Side-chain choices in a minibinder against a DUF952 protein

Target, a DUF952 domain-containing protein from Acidobacteriota: MSIYHIVDPETWEALEDSEPYAAGSLETEGFIHCSFKHQLAGVLERYYKGSGRLVILEIDPERLDVELVTEPSTGGEEYPHIYGKINKEAVCGTMNVLAPEDD

Starting minibinder, 88 residues: SRARIIRQIEQTQRRIPRAQHRIQFAQAQYRQNAAELAANRRSRRRSRARERQLEMFMRDAAAGVPALNEYLQRLRARLRALLREYGQ

Co-folded model of the target and the binder:
Amino acid sequence: MSIYHIVDPETWEALEDSEPYAAGSLETEGFIHCSFKHQLAGVLERYYKGSGRLVILEIDPERLDVELVTEPSTGGEEYPHIYGKINKEAVCGTMNVLAPEDD
Amino acid sequence: SRARIIRQIEQTQRRIPRAQHRIQFAQAQYRQNAAELAANRRSRRRSRARERQLEMFMRDAAAGVPALNEYLQRLRARLRALLREYGQ
Repeated sequence: MSIYHIVDPETWEALEDSEPYAAGSLETEGFIHCSFKHQLAGVLERYYKGSGRLVILEIDPERLDVELVTEPSTGGEEYPHIYGKINKEAVCGTMNVLAPEDD
Repeated sequence: SRARIIRQIEQTQRRIPRAQHRIQFAQAQYRQNAAELAANRRSRRRSRARERQLEMFMRDAAAGVPALNEYLQRLRARLRALLREYGQ
């Protein structure tokens, strides 16, 4: 099953083709926040309202070269966490989306 | 196999300090958000939108800390079970 990561377009577009992706949370929290498909809309609504354009990375867990752990996250619900940089071979798709509007 | 059990022991041992760190991080974030919320409520530039966001983050941390503590208990129990299995 694919897992998903939300990234700002400028950060994603600045990476070189073979450069692994490192979210800021890797330094501050030790892992990269990801979501299962059914969690994605809720994450966008809770944390990304008013953010404008976003890129959603689709990640194949079997192609990751670092540990993936499904464990409690912010709010207590379990989410997939990647403990290291995301190698580009694991990114099997991207989608441009517009964040929900801020009310 | 013993090799699989050793791998599972090592994985569980790594996850325990990670869970402990995440509990500390969540508690620190709660305190920082609470302090910012109090300051925002006293400010002439009080933002209701920021206040609601801070309250949401605090509710998330308040729910997350007990869940992480329960998870830490499960990891410790898993480690004990793996060590017993390895010793057989």

The site combined acidic side chains with a stretch of small residues running from target Pro72 to Gly76. From binder helix 1, Arg14, Arg15 and Arg18 formed salt bridges with target Glu67, while Arg22 paired with target Glu71 and Phe25 lay against target Glu29. From binder helix 2, Met56, Phe57 and Asp60 met a helical patch formed by target Arg46 and Tyr47. Binder Asp60, Ala63, Ala67, Leu68 and Tyr71 followed the stretch of small residues, and binder Arg74 paired with target Glu78.

Every complex described here was a computed model, and every outcome a prediction drawn from such models, with nothing measured. Each mutant was built from the best design so far, called the incumbent, and was compared with it.

1. The L68F mutant looked like a wash in predicted binding. Leu68, on binder helix 2, had rested against target Pro72, and phenylalanine kept that contact while also reaching target Ser73. An aromatic ring can sit well on a proline, but leucine apparently served just as well here. The starting design remained the incumbent.

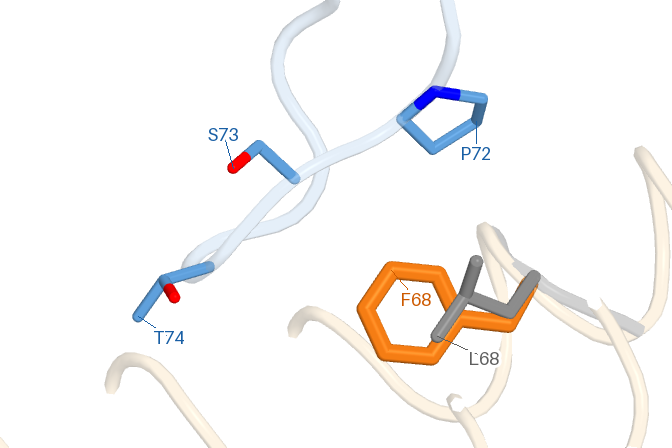
Binder mutation L68F, with the old side chain in gray, the new one in orange, and target Pro72, Ser73 and Thr74 in blue. In every panel, a dashed line is a polar contact in that particular model; the text follows the consensus of the predictions, so the two can differ.

2. For the D60Q variant, the interface was predicted to bind about as before. Asp60, on binder helix 2, had made a salt bridge with target Arg46 and a hydrogen bond with target Tyr47. Neutral glutamine lost both, but kept the packing against target Thr74 and Gly75 and the backbone hydrogen bond to Gly75. The lost bonds may have been worth little, since polar groups must shed water to pair. Asp60 stayed.

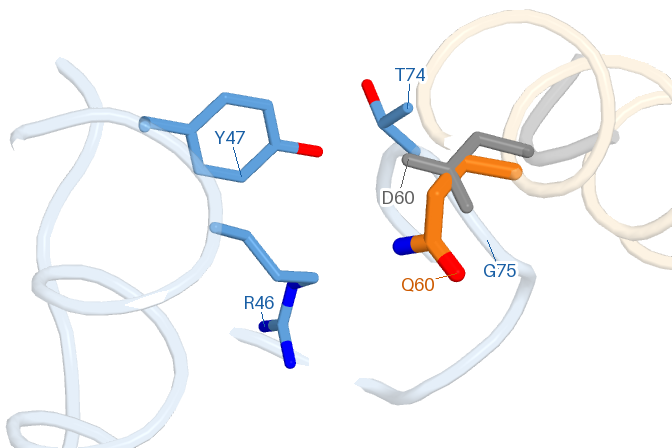
Binder mutation D60Q beside target Arg46, Tyr47, Thr74 and Gly75.

3. In comparison to the incumbent, the binder carrying A61H showed a gain in predicted affinity. Ala61, on binder helix 2, had made no lasting contact with the target. Histidine only grazed target Thr74, and binder Leu68 lost its contact with target Pro72, so the contacts did not explain the gain. A61H was carried forward.

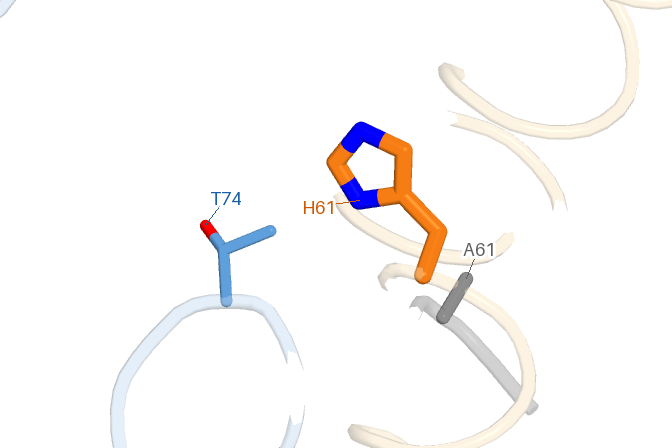
Binder mutation A61H beside target Thr74.

4. The F57K mutant looked like a draw in the predictions. Phe57, on binder helix 2, had leaned on target Tyr47, whereas lysine found no stable partner. Giving up a contact between aromatic residues at no evident cost suggested that it supplied little of the modelled affinity. The incumbent kept Phe57.

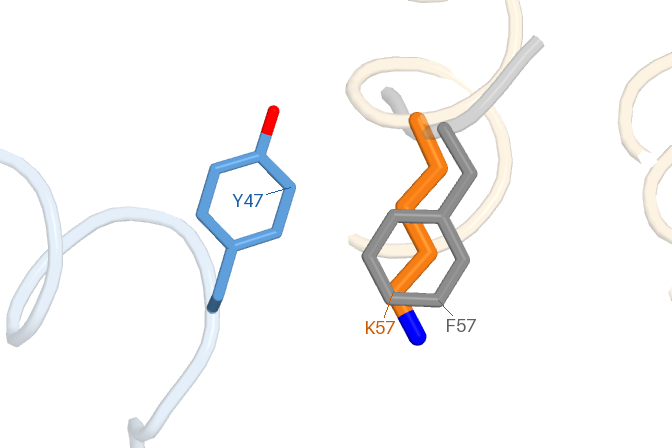
Binder mutation F57K beside target Tyr47.

5. For the M56Y variant, the interface was predicted to bind worse. Met56, on binder helix 2, had fitted against both Arg46 and Tyr47 of the target. Tyrosine lay against Arg46 and added a hydrogen bond to it, but no longer touched Tyr47. A flexible methionine probably followed this surface better than a rigid ring could, even a ring offering a new bond. The mutation was dropped.

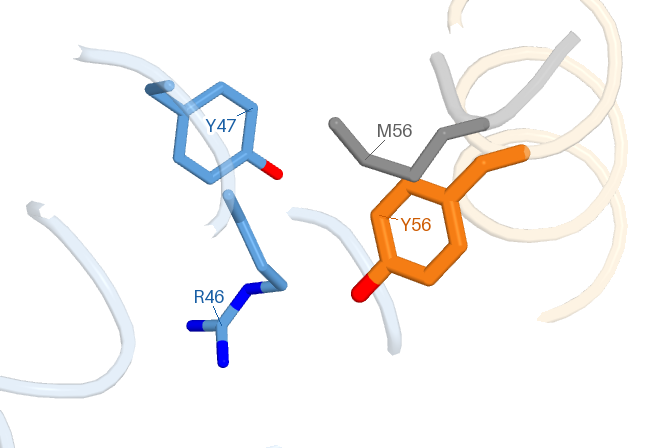
Binder mutation M56Y beside target Arg46 and Tyr47.

6. Compared with the incumbent, the binder carrying M56W showed a loss of predicted affinity. Like tyrosine, tryptophan kept the contact with target Arg46 and gave up the one with target Tyr47. Two different rings had now fared alike, suggesting that bulk and stiffness suited this helix 2 position poorly. Binder Met56 was retained.

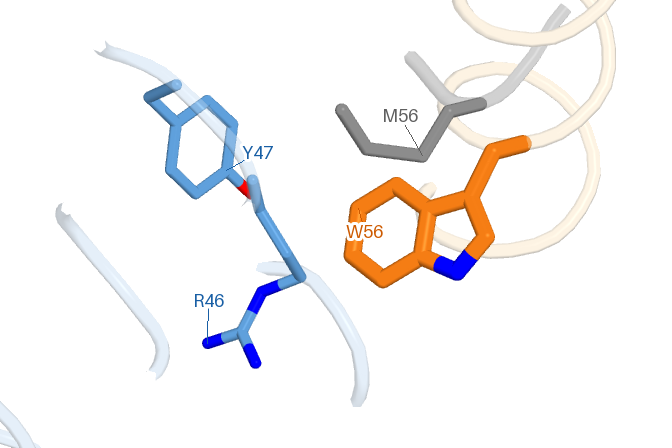
Binder mutation M56W beside target Arg46 and Tyr47.

7. The R22S mutant looked like an improvement in predicted binding. Arg22, on binder helix 1, had touched target Phe31, paired with target Glu71 and hydrogen-bonded to the backbone of target Pro72. Serine merely brushed Phe31. However, binder His21 gained a hydrogen bond to the backbone of target Thr28 and packing against target Glu29, and binder Leu68 returned to Pro72. Removing a long side chain may have let both helices settle more comfortably. R22S joined A61H in the incumbent.

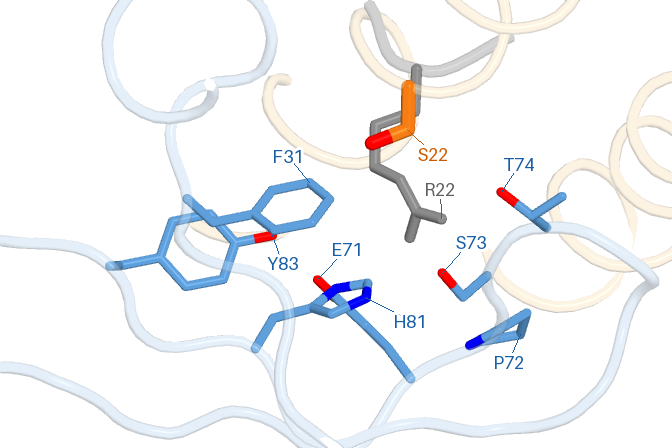
Binder mutation R22S among target Phe31, Glu71, Pro72, Ser73, Thr74, His81 and Tyr83.

8. For the F25W variant, the modelled interface bound about the same. Phe25, on binder helix 1, had covered target Thr28 and Glu29, while tryptophan lay against Glu29 alone. A ring can rest on the carbon portion of a glutamate, and either ring seemed adequate for that job. Phe25 stayed.

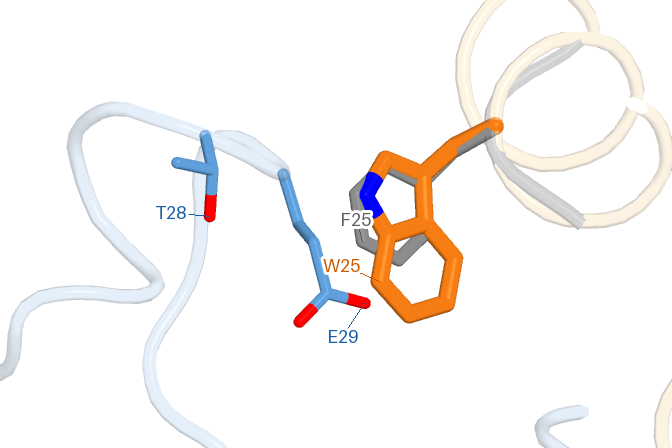
Binder mutation F25W beside target Thr28 and Glu29.

9. Relative to the incumbent, the binder carrying R18W showed a large loss of predicted affinity. Arg18, on binder helix 1, had formed a salt bridge with target Glu67 and lain against target Tyr83. The mutant could not be placed reliably on the target, so no new contacts could be read. Arginine's combination of reach and positive charge probably helped to locate the helix. Arg18 was kept.

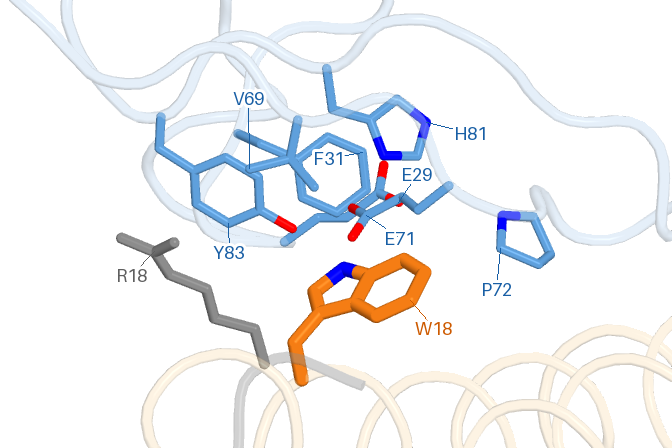
Binder mutation R18W with target Glu29, Phe31, Val69, Glu71, Pro72, His81 and Tyr83.

10. The A67V mutant looked like a wash in computed binding. Ala67, on binder helix 2, had touched target Gly76, and valine reached target Pro72 as well. Meanwhile binder Asp60 lost its packing against target Thr74 and Gly75, and binder Ala63 came away from Gly75. The extra bulk seemed to trade contact in one place for contact in another. The incumbent kept Ala67.

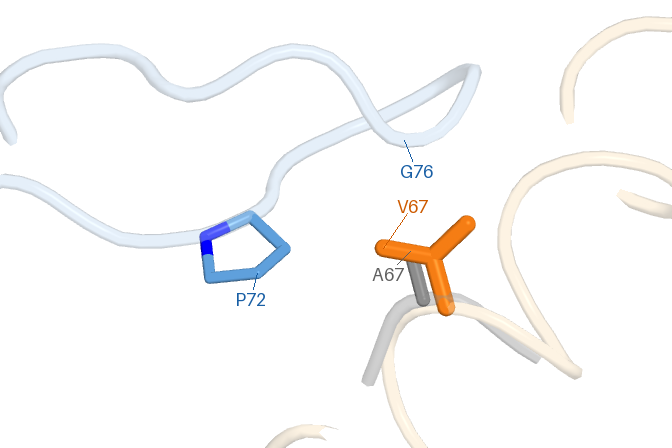
Binder mutation A67V beside target Pro72 and Gly76.

11. For the P66A variant, the interface was predicted to bind better. Neither proline nor alanine at this position in binder helix 2 made a persistent contact with the target, so contacts offered no explanation. Proline lacks the amide hydrogen needed for helical hydrogen bonding, whereas alanine favors helices, and a more regular helix may have presented the neighboring residues better. P66A was carried forward with A61H and R22S.

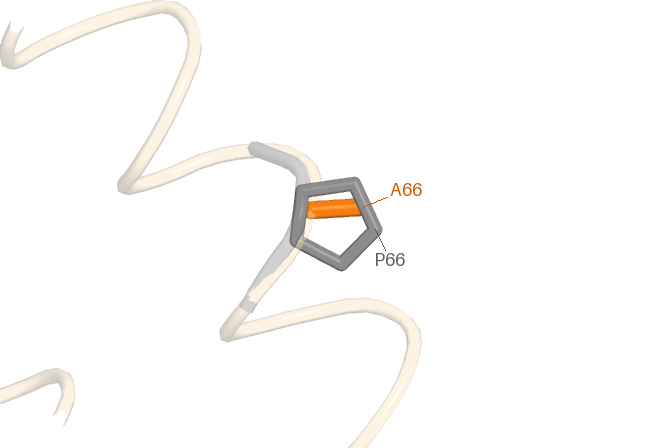
Binder mutation P66A, with no target residue near enough to be drawn.

12. In comparison to the incumbent, the binder carrying G64L showed essentially no change in predicted affinity. Gly64, on binder helix 2, had only skimmed target Ser73, Gly75 and Gly76. Leucine settled against target Pro72, Ser73 and Thr74, and binder Arg74 regained a salt bridge with target Glu78 that had lapsed since the start. The contacts did not reveal why this fuller interface brought no benefit. Gly64 stayed.

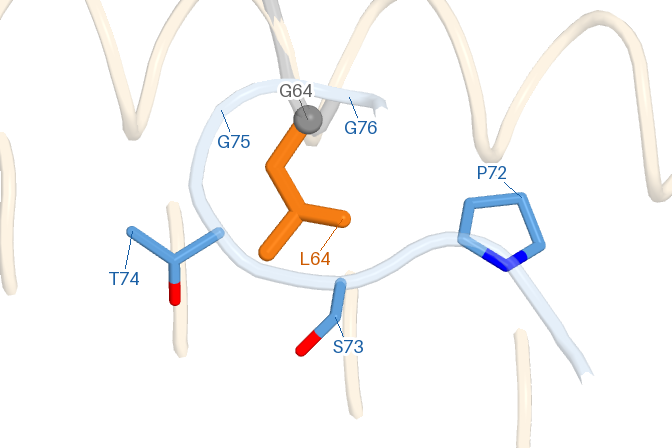
Binder mutation G64L beside the target stretch from Pro72 to Gly76.

13. The R18Y mutant looked like a large step backward in predicted binding. Tyrosine lost the arginine's contacts with target Glu67 and Tyr83, instead meeting target Phe31, Glu71 and His81 and hydrogen-bonding to the backbone of target Pro72. The binder shifted: its Phe25 and Ala26 moved onto target Thr74, its His21 and Phe25 left target Glu29, and His21 lost its bond to target Thr28. As with tryptophan, a neutral ring seemed unable to hold helix 1 in place. Binder Arg18 remained.

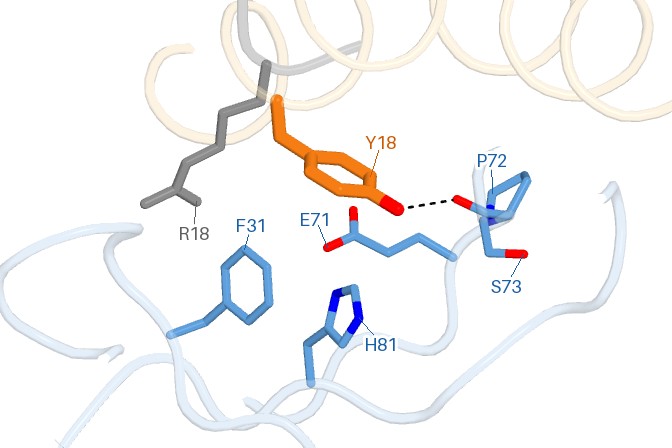
Binder mutation R18Y, with the old binder laid onto the new pose, beside target Phe31, Glu71, Pro72, Ser73 and His81.

14. For the R14K variant, the interface was expected to bind much as before. Arg14, on binder helix 1, had formed a salt bridge with target Glu67, and lysine did the same. A positive charge on a long, flexible chain appeared to suffice, without arginine's particular geometry. The incumbent kept Arg14.

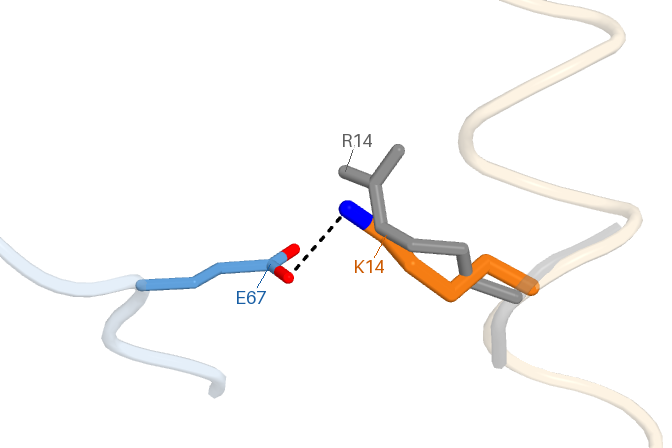
Binder mutation R14K beside target Glu67.

15. Against the incumbent, the binder carrying H61Y showed no appreciable change in computed affinity. His61, on binder helix 2, had made only glancing contact with target Thr74, and tyrosine rested more fully against it. Closer contact with that loop residue therefore seemed to be worth little by itself. His61 was retained.

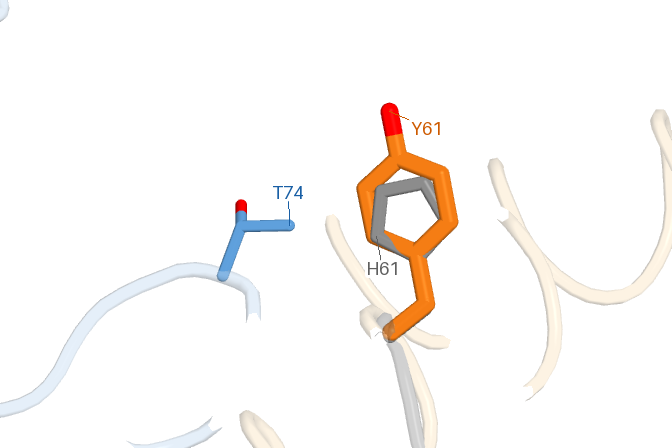
Binder mutation H61Y beside target Thr74.

16. The H21F mutant looked like an even trade in the predictions. Phenylalanine, on binder helix 1, preserved the packing against target Glu29 but had no polar group to continue histidine's hydrogen bond to the backbone of target Thr28. Elsewhere, binder Arg74 picked up its salt bridge with target Glu78. Either the hydrogen bond mattered little or the salt bridge offset its loss. His21 stayed.

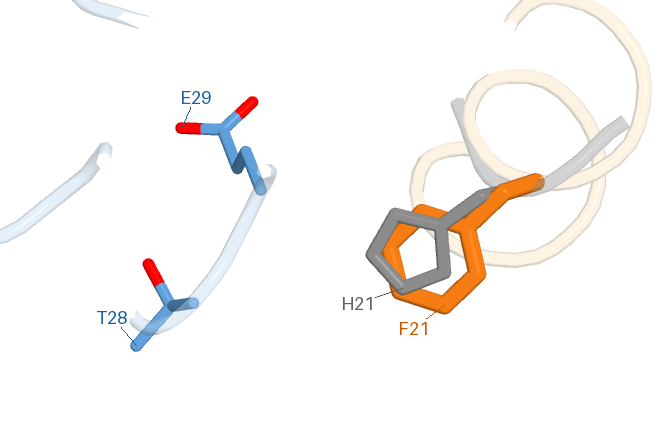
Binder mutation H21F beside target Thr28 and Glu29.

17. For the R18W variant, now made on an incumbent containing P66A, the interface was predicted to bind far worse. Once again, replacing the helix 1 arginine that engaged target Glu67 and Tyr83 left no trustworthy placement of the binder. Whatever P66A had contributed in helix 2 evidently could not compensate. The mutation was dropped.

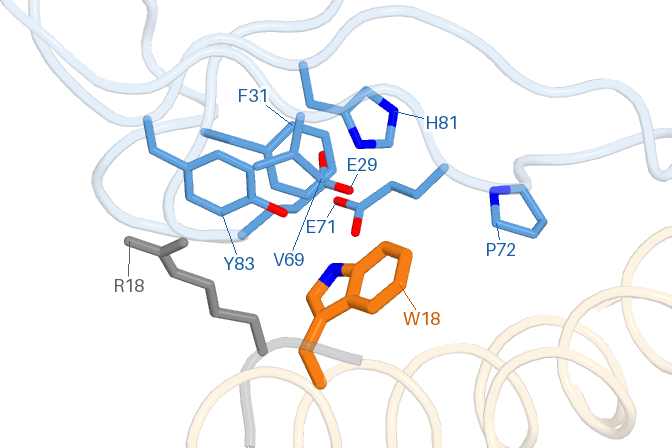
Binder mutation R18W with target Glu29, Phe31, Val69, Glu71, Pro72, His81 and Tyr83.

18. Compared with the incumbent, the binder carrying A63S showed about the same predicted affinity. Alanine and serine at this position in binder helix 2 both sat against target Gly75. Glycine lets a small side chain approach the backbone closely, and the added hydroxyl gained no hydrogen bond to the target. Ala63 remained.

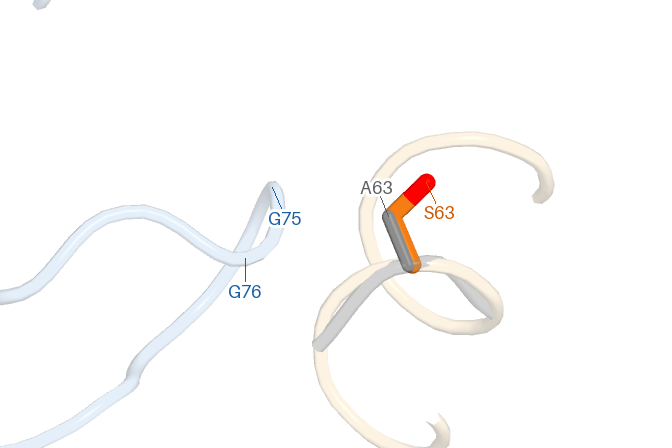
Binder mutation A63S beside target Gly75 and Gly76.

19. The H21Y mutant looked like a wash in modelled binding. Tyrosine, on binder helix 1, reproduced both the hydrogen bond to the backbone of target Thr28 and the packing against target Glu29. Taken with H21F, this suggested that several kinds of ring could serve at this position. The incumbent kept His21.

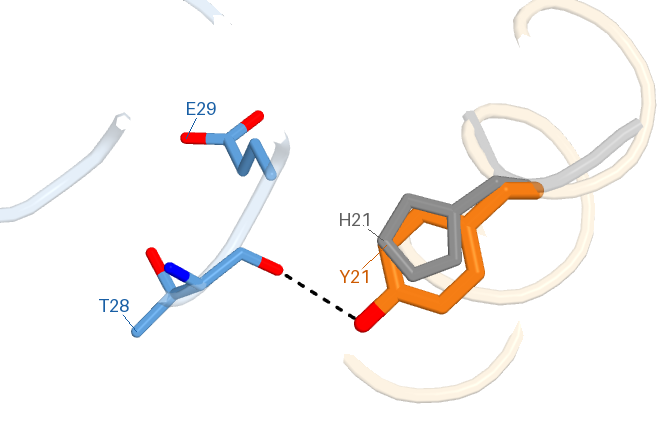
Binder mutation H21Y beside target Thr28 and Glu29.

The best design overall carried R22S, A61H and P66A. It ranked far above the start in predicted binding, and its interface was modelled with confidence.

Final minibinder: SRARIIRQIEQTQRRIPRAQHSIQFAQAQYRQNAAELAANRRSRRRSRARERQLEMFMRDHAAGVAALNEYLQRLRARLRALLREYGQ

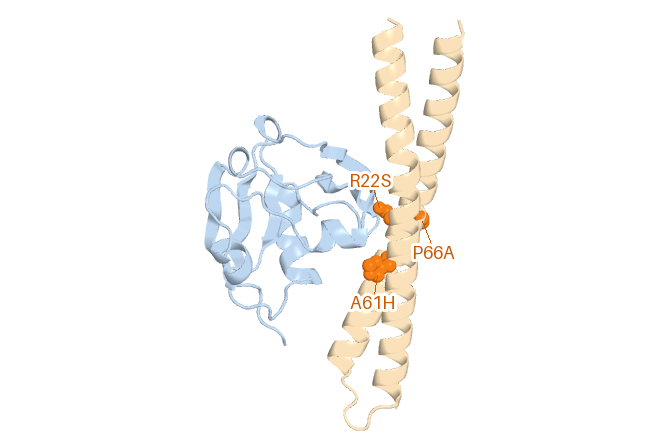
The whole final complex, with the target in pale blue, the binder in pale orange, and the side chains that differ from the start as orange spheres.

On binder helix 1, the predictions favored above all an arginine at position 18, reaching target Glu67 and Tyr83. Binder positions 14 and 15 supplied further positive charge to the same glutamate. Lysine served as well as arginine at 14, while Arg15, which also touched target Val69, was never varied. Rings at binder positions 21 and 25 covered target Thr28 and Glu29, with some freedom in the choice of ring. At binder position 22, small serine was preferred to arginine despite making less direct contact.

On binder helix 2, the predictions favored flexible methionine at 56, histidine over alanine at 61, and alanine over proline at 66, with tyrosine an equal alternative at 61. Met56 touched only target Arg46 in the final model, so its advantage over the rings could not safely be assigned to contact with target Tyr47. Binder Phe57 and Asp60 engaged the patch at target Arg46 and Tyr47, yet tolerated lysine and glutamine respectively. Binder Ala63, Ala67 and Leu68 lined the target stretch from Pro72 to Gly76, where larger side chains brought no predicted gain. Binder Tyr71 met target Glu71 and Pro72, although its importance went untested.

The predictions argued most strongly against tryptophan or tyrosine at binder position 18, and also against those rings at 56, arginine at 22 and proline at 66. They favored a binder with positive charge directed at target Glu67, modest side chains along the target's glycine-containing stretch, and a helix-friendly residue at position 66 even though it made no lasting contact with the target.